# An antibody against an OmpR/PhoB-type domain

The starting design is an antibody Fv whose heavy and light chains sit across several helices and loops of the target, an OmpR/PhoB-type domain-containing protein from a Desulfurellales bacterium.

Target sequence: MSKLYSEEDYLRVVRRCERLEEENAWLRSHLGTTTDEKRAMIRERLKIYAGEARMLMCLVHRAPRMVRTSALLLAAESEGQKKVVDVGMSRIRVALERSGGSRDMIVNLPKEGYRLTQAGLDLVRALVPDAFDGAEVRHAAA

Starting design: VH: EVQLQQSGAELVKPGASVKLSCTASGFTSKNSDLHWVKQRPEQGLEWIGRIEIGDGEIRYDPKFQGKATITADTSSNSAYLQVSSLTSEDTAVYYCARLSSSVSDMAYWGQGTSVTVSS VL: DIQMTQTTSSLSASLGDRVTISCRASQDIYNLLNWYQQKPDGTVKLLIYYASSLQSGVPSRFSGSGSGTDYSLTISNLEQEDVATYFCQQDTADGATFGGGTKLEIK

Structure prediction before any mutation:
Amino acid sequence: MSKLYSEEDYLRVVRRCERLEEENAWLRSHLGTTTDEKRAMIRERLKIYAGEARMLMCLVHRAPRMVRTSALLLAAESEGQKKVVDVGMSRIRVALERSGGSRDMIVNLPKEGYRLTQAGLDLVRALVPDAFDGAEVRHAAA
Amino acid sequence: EVQLQQSGAELVKPGASVKLSCTASGFTSKNSDLHWVKQRPEQGLEWIGRIEIGDGEIRYDPKFQGKATITADTSSNSAYLQVSSLTSEDTAVYYCARLSSSVSDMAYWGQGTSVTVSS
Amino acid sequence: DIQMTQTTSSLSASLGDRVTISCRASQDIYNLLNWYQQKPDGTVKLLIYYASSLQSGVPSRFSGSGSGTDYSLTISNLEQEDVATYFCQQDTADGATFGGGTKLEIK
């Protein structure tokens, strides 16, 4: 019998699937009325579209960890291609820079996704506190 | 196959108002914006404003605040532009367009509606 | 308010030429720039989005370039059907302003 995968390769794929499932579940749980209110606050403050506001909410939720392009595209509720995400990130950069931030607060990881830096996270929370303050969840080290 | 169908040409008197319509068909995307653009004869394109279909957020160019009113009816996939207190400067072709800014929709322009303000 | 400037309002060229149309933004727009073609009959079509991305169905003789505040549309191998007015447009979501347009004619 030929072996197609090592046990480590199999476990790596399984872990990746679990992470993707967790990201999808989180995204779906934020499609309710409360998500609409948070999105409206973000749009009013940052002057970005609803799709970009959804993508920003994903970046904040995962910060400072990377959010995959596929997850960002899903959050945008777009049928477009990777370029949809790149366009959205540029608009968020414009909004952050207009508000005292810098372009490097959103980091592009080519062919994988984007992440919001800790400095970017701090700025977004300061700009739109009612959209993000109550959602802070610290992961326990122990 | 996405189409933006605009209402027919209008001949109106100074001081009146006109309400133009734009209906999307063939393909629709939630969370899309719809823009209105004015073009006077032999002149450039002027952005009037936009409405985001999902939540009804509206933005106007300051030049058109108080002059133009944008509304939408999501049940009929339609948007409307009302231009009030018409003068000869309002004689123009008015376009509705989904600009590439939403990206889930490919950019599409309606055929334009000609408005002529004449006494 | 982001202002878009196309300093050349009219351009005349020969079939087969390579022409370049310029557009300047009043501030950095992070490649959030689109190019539109308006034919003489009034039909408007997107050519280039995000500064350099070619829209589906647009001939490859159209290309976009630039960054920051300075952007260009290049038409290689000019054809009769390219007679049109070309508009740049900033796409930052805080409004959508157009350049004044560049009318291209074939001599």

Heavy-chain residues carry H:, light-chain residues carry L:, and target residues have no prefix. Numbering is sequential along each chain and follows no antibody convention. All structures and outcomes here come from computer predictions of the complex and its interface, not from measurements.

Acidic residues of CDR-H2 gather around Arg43, while H:Asp33, H:Arg50 and L:Ala93 lie against Tyr49. The light chain covers the helix running from Lys83 to Arg98, where L:Asp91 pairs with Arg91 and L:Asp94 with Arg98. Each design is made from, and compared with, the best one so far, called the parent.

## The heavy-chain loops

Q: In CDR-H2, H:Glu57 forms a salt bridge with Arg43 but also lies near the similarly charged Glu44. What happens on changing glutamate 57 to lysine?

A: Computed binding stays about level, and the parent is kept. H:Lys57 only grazes Ala40. Arg43 loses its salt bridges to this position and to H:Asp55, but gains one to H:Asp33. That replacement, together with relief from Glu44, may offset the loss.

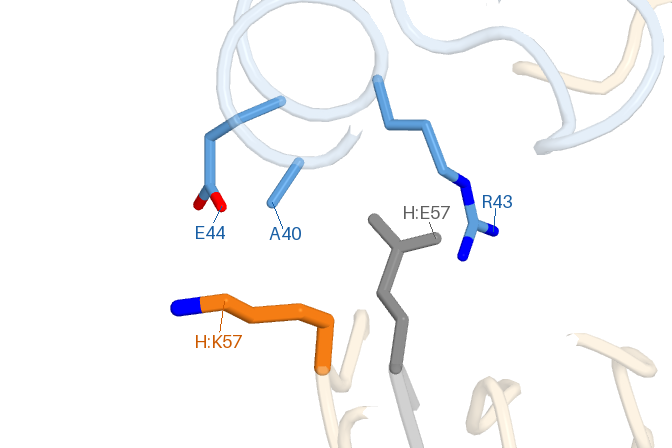
Heavy-chain glutamate 57 to lysine near Ala40, Arg43 and Glu44, with the old side chain gray, the new one orange and target residues blue. Here and below, any dashes link polar atoms that lie close in one sampled model; the text goes by what most predictions agree on, which may be fewer bonds.

Q: H:Ser101, in CDR-H3, just brushes the target's Tyr49, Glu52 and Arg91. How does serine 101 to phenylalanine fare?

A: The score hardly separates it from the parent, which stays. The new ring rests on Val87, as does L:Leu32, and H:Val103 gains a backbone hydrogen bond with Glu79. These added contacts bring no clear predicted benefit.

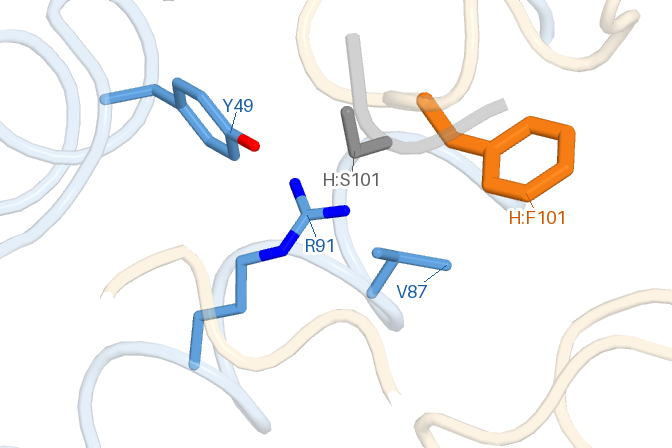
Heavy-chain serine 101 to phenylalanine, with Tyr49, Val87 and Arg91.

Q: Further along CDR-H3, H:Val103 lies against Val87. What does valine 103 to methionine do?

A: It is computed to be neutral and is not carried forward. The longer side chain reaches the target's Gly51, Glu52, Met55 and Val84, and the backbone hydrogen-bonds to Ser78. Meanwhile L:Asp28 loses its salt bridge with Arg103, so gains and losses may cancel.

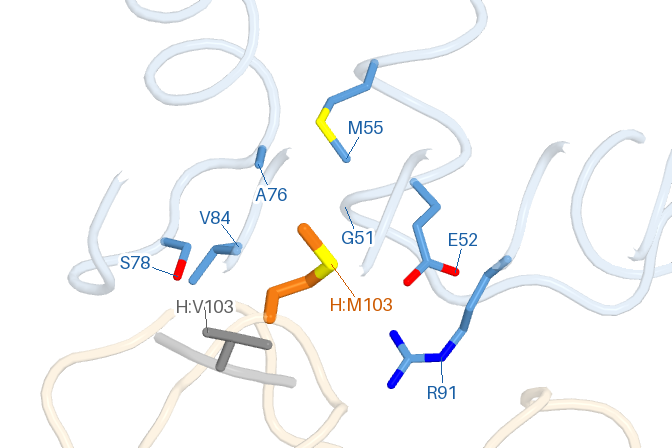
Heavy-chain valine 103 to methionine, with target residues including Gly51, Glu52, Met55, Ser78 and Val84.

Q: H:Leu99, at the base of CDR-H3, has no consistent contact with the target. What follows from leucine 99 to phenylalanine?

A: The mutation is predicted to stabilize the complex, and this design becomes the parent. H:Phe99 makes no lasting contact either, but H:His35 now meets Tyr49, H:Asp33 pairs with Arg43, and H:Ser102 hydrogen-bonds to the target's Glu52. The ring probably acts indirectly, by adjusting how the neighboring loops sit.

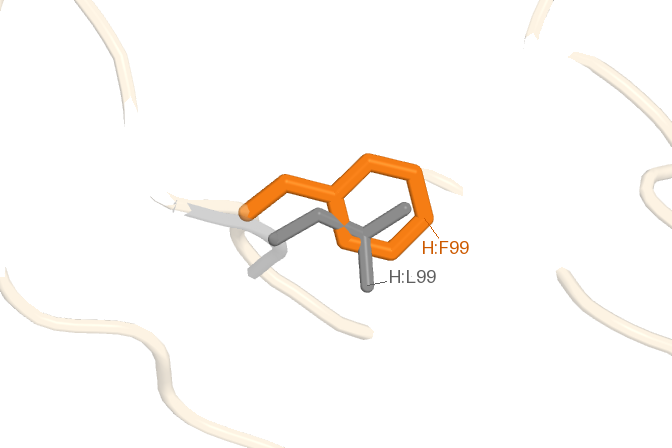
Heavy-chain leucine 99 to phenylalanine, with no target residue close enough to be drawn.

Q: H:Glu52 and H:Glu57 both lie against Arg43 and form salt bridges with it, and H:Glu52 also touches Ala50. What if glutamate 52 to aspartate and glutamate 57 to aspartate are made together?

A: Computed binding goes up, and both mutations are carried forward. Both aspartates keep their grip on Arg43, and H:Arg59 gains hydrogen bonds to the backbone of Arg43 and Glu44. Contacts with Ala50, from H:Asp105 to Val84, and from L:Tyr49 to Lys83 are lost. Shorter acids may draw CDR-H2 closer without giving up charge pairing, though neither mutation can be credited alone.

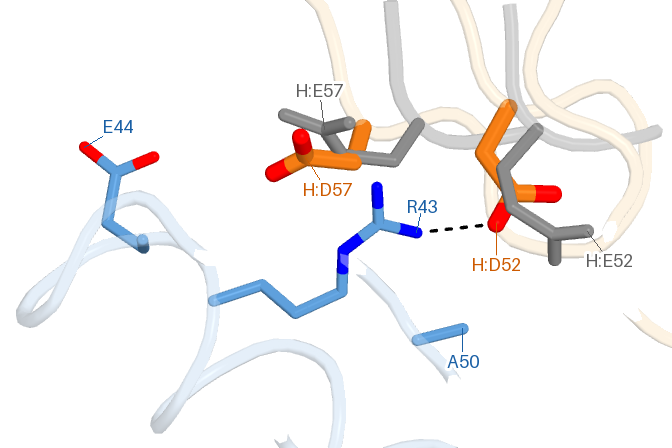
Heavy-chain glutamate 52 to aspartate and glutamate 57 to aspartate, with Arg43, Glu44 and Ala50.

## The light-chain loops

Q: L:Asp94, in CDR-L3, touches Lys47 and Arg98 and forms a salt bridge with the latter. What is the effect of aspartate 94 to glycine?

A: It is computed to be unfavorable, so the parent stands. L:Gly94 makes only a backbone hydrogen bond with Lys47. H:Arg59 loses both bonds to the target backbone and H:His35 leaves Tyr49, although contacts appear at Val84 and Lys83. Removing an acid from between two basic residues is the likely cost.

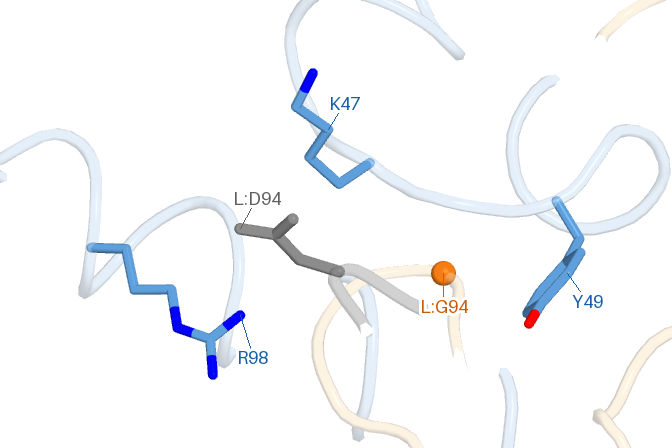
Light-chain aspartate 94 to glycine, with Lys47, Tyr49 and Arg98.

Q: In CDR-L2, L:Tyr50 covers Lys83, Asp86 and Val87 and hydrogen-bonds to Ser90. How does tyrosine 50 to methionine compare?

A: This design is far inferior by the score and is set aside. Of those contacts, methionine keeps only Val87. A flexible side chain with no hydroxyl apparently cannot replace a flat ring that both covers the helix and bonds to it.

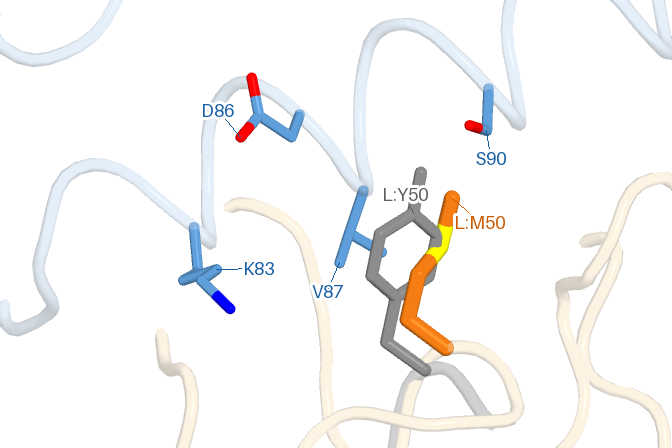
Light-chain tyrosine 50 to methionine, with Lys83, Asp86, Val87 and Ser90.

Q: L:Tyr30, in CDR-L1, rests on Val94, Glu97 and Arg103 and hydrogen-bonds to Glu97. What comes of tyrosine 30 to phenylalanine?

A: Computed binding is essentially unchanged, and tyrosine stays. L:Phe30 touches the same three residues plus Arg93, and its backbone bonds to Ser90. The hydrogen bond to Glu97 disappears, which suggests that the ring matters more here than the hydroxyl.

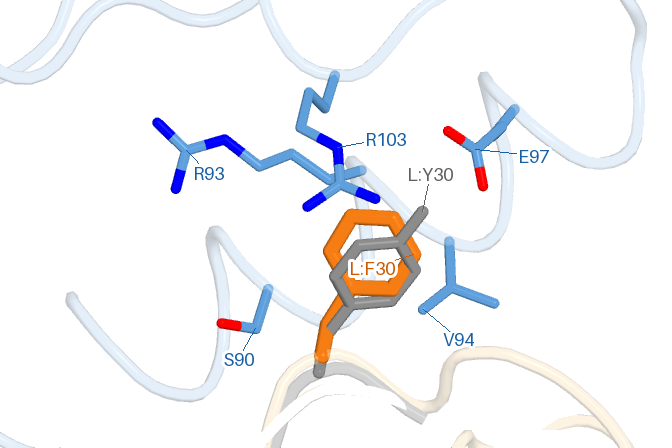
Light-chain tyrosine 30 to phenylalanine, with Ser90, Arg93, Val94, Glu97 and Arg103.

Q: L:Asp94 still lies against Lys47 and pairs with Arg98. What about aspartate 94 to glutamate?

A: The two designs are about even by the score, so aspartate remains. L:Glu94 preserves both contacts, including the salt bridge, and adds a backbone hydrogen bond with Lys47. Taken with the glycine result, this suggests that the site wants an acid but tolerates either length.

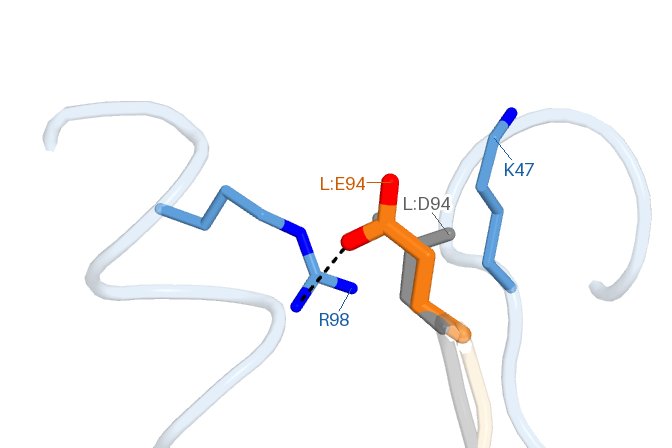
Light-chain aspartate 94 to glutamate, with Lys47 and Arg98.

Q: Back at L:Tyr30, with its contacts to Val94, Glu97 and Arg103, what does tyrosine 30 to histidine give?

A: The predicted stability of the complex barely moves, and the parent is retained. L:His30 keeps those contacts and the hydrogen bond to Glu97, and also reaches Ser90 and Arg93. Elsewhere, H:Val103 loses its backbone bonds to Ser78 and Glu79. All three rings tried here seem to cover this patch comparably.

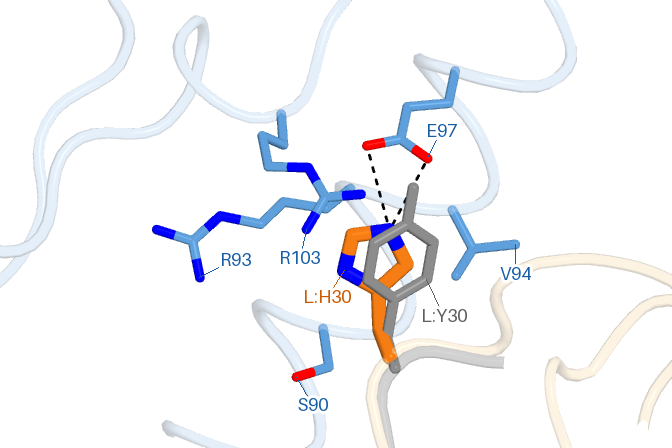
Light-chain tyrosine 30 to histidine, with Ser90, Arg93, Val94, Glu97 and Arg103.

## CDR-H1 and CDR-L1

Q: H:Ser29, in CDR-H1, makes only glancing contact with Glu79. How does serine 29 to leucine turn out?

A: Computed binding goes down, and the mutation is dropped. Leucine finds no stable partner on the target. H:Arg59 loses its bond to the Arg43 backbone, while H:Asp105 regains Val84. These small shifts do not clearly explain the result.

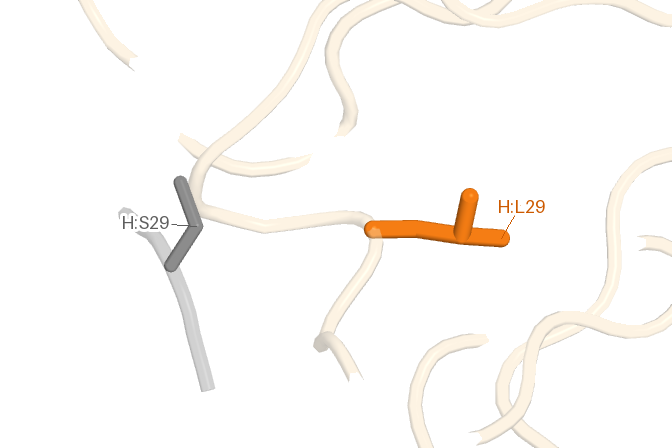
Heavy-chain serine 29 to leucine, with the old binder laid onto the new pose and no target residue close enough to be drawn.

Q: L:Leu32, in CDR-L1, sits against Ser90 and Arg91. What happens with leucine 32 to aspartate?

A: It is predicted to destabilize the complex greatly, and the parent is kept. The model cannot place this antibody on the target with confidence, so its contacts are unknown. Although Arg91 is positive, leucine may be supplying a nonpolar surface where a charged group is costly to bury.

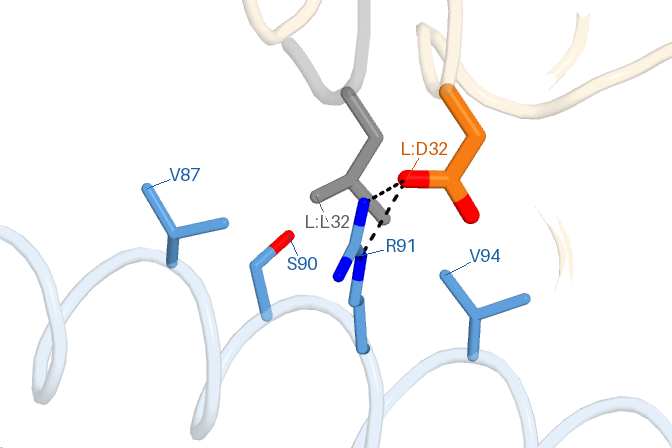
Light-chain leucine 32 to aspartate, with Val87, Ser90, Arg91 and Val94.

## CDR-H3 and CDR-L3

Q: H:Asp105, in CDR-H3, only skims Val84. What does aspartate 105 to alanine do?

A: The design is superior by the score and becomes the parent. H:Ala105 has no regular contact with the target, but the antibody shifts its pose. H:Phe99 now meets Tyr49, while H:Asp33, H:His35 and H:Arg50 leave it. The H:Ser101 backbone bonds to Ser78, and H:Asp55 moves near the similarly charged Asp36. Removing an acid with no partner on the target may let the loop settle differently, though the shift obscures the cause.

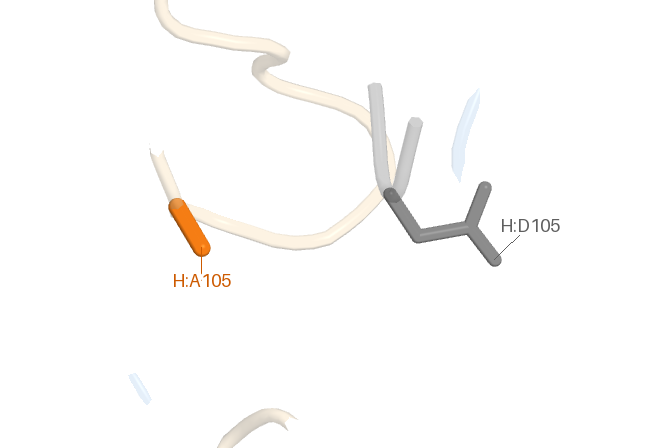
Heavy-chain aspartate 105 to alanine, with the old binder laid onto the new pose and no target residue close enough to be drawn.

Q: In this pose, L:Asp94 forms a salt bridge with Arg43, lies against Lys47, Ile48 and Tyr49, and shares a backbone hydrogen bond with Lys47. How does aspartate 94 to glycine fare in this setting?

A: Computed binding goes down, so aspartate stays. Glycine retains only the backbone bond. H:Asp55 and H:Asp57 return to Arg43 and H:Asp33 to Tyr49, but this evidently does not compensate. The acid appears useful in both poses, whether its partner is Arg98 or Arg43.

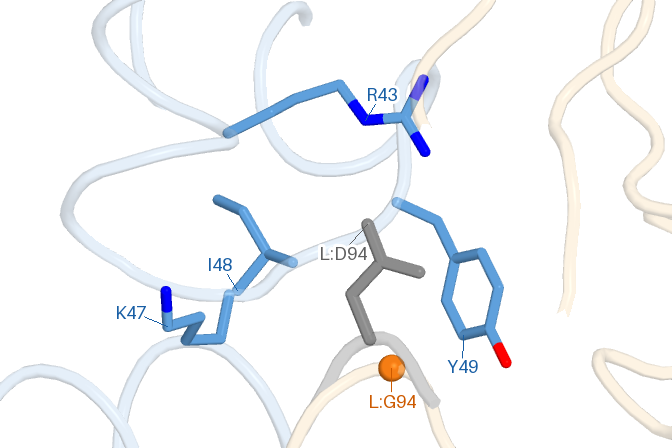
Light-chain aspartate 94 to glycine, with Arg43, Lys47, Ile48 and Tyr49.

## The whole interface

The best design carries four heavy-chain mutations: glutamate 52 to aspartate, glutamate 57 to aspartate, leucine 99 to phenylalanine and aspartate 105 to alanine. It is far superior to the start by the score, and its interface is predicted with confidence.

Final design: VH: EVQLQQSGAELVKPGASVKLSCTASGFTSKNSDLHWVKQRPEQGLEWIGRIDIGDGDIRYDPKFQGKATITADTSSNSAYLQVSSLTSEDTAVYYCARFSSSVSAMAYWGQGTSVTVSS VL: DIQMTQTTSSLSASLGDRVTISCRASQDIYNLLNWYQQKPDGTVKLLIYYASSLQSGVPSRFSGSGSGTDYSLTISNLEQEDVATYFCQQDTADGATFGGGTKLEIK

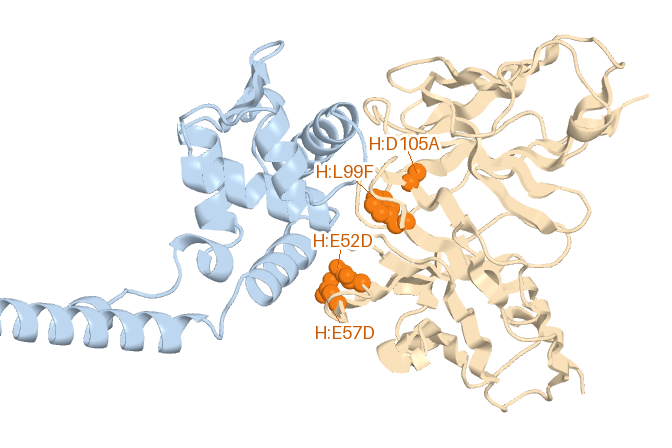
The final complex, with the target pale blue, the binder pale orange and the side chains that differ from the start as orange spheres.

The predictions favor acids facing this target's arginines. In the final pose, H:Asp33, H:Asp52 and L:Asp94 surround Arg43, H:Asp55 pairs with Arg39, and L:Asp91 pairs with Arg91. Aspartates at H:52 and H:57 are favored as a pair, and glutamate also serves at L:94 in the earlier pose.

Along the helix beneath the light chain, the predictions favor tyrosine at L:50, leucine at L:32 and a ring at L:30, where tyrosine, phenylalanine and histidine perform alike. In CDR-H3 they favor phenylalanine at H:99, which ends up against Tyr49, and alanine over aspartate at H:105. Larger side chains at H:101 and H:103 add contacts without a computed gain.

The changes to avoid, by these predictions, are above all aspartate at L:32 and methionine at L:50, followed by glycine at L:94 and leucine at H:29.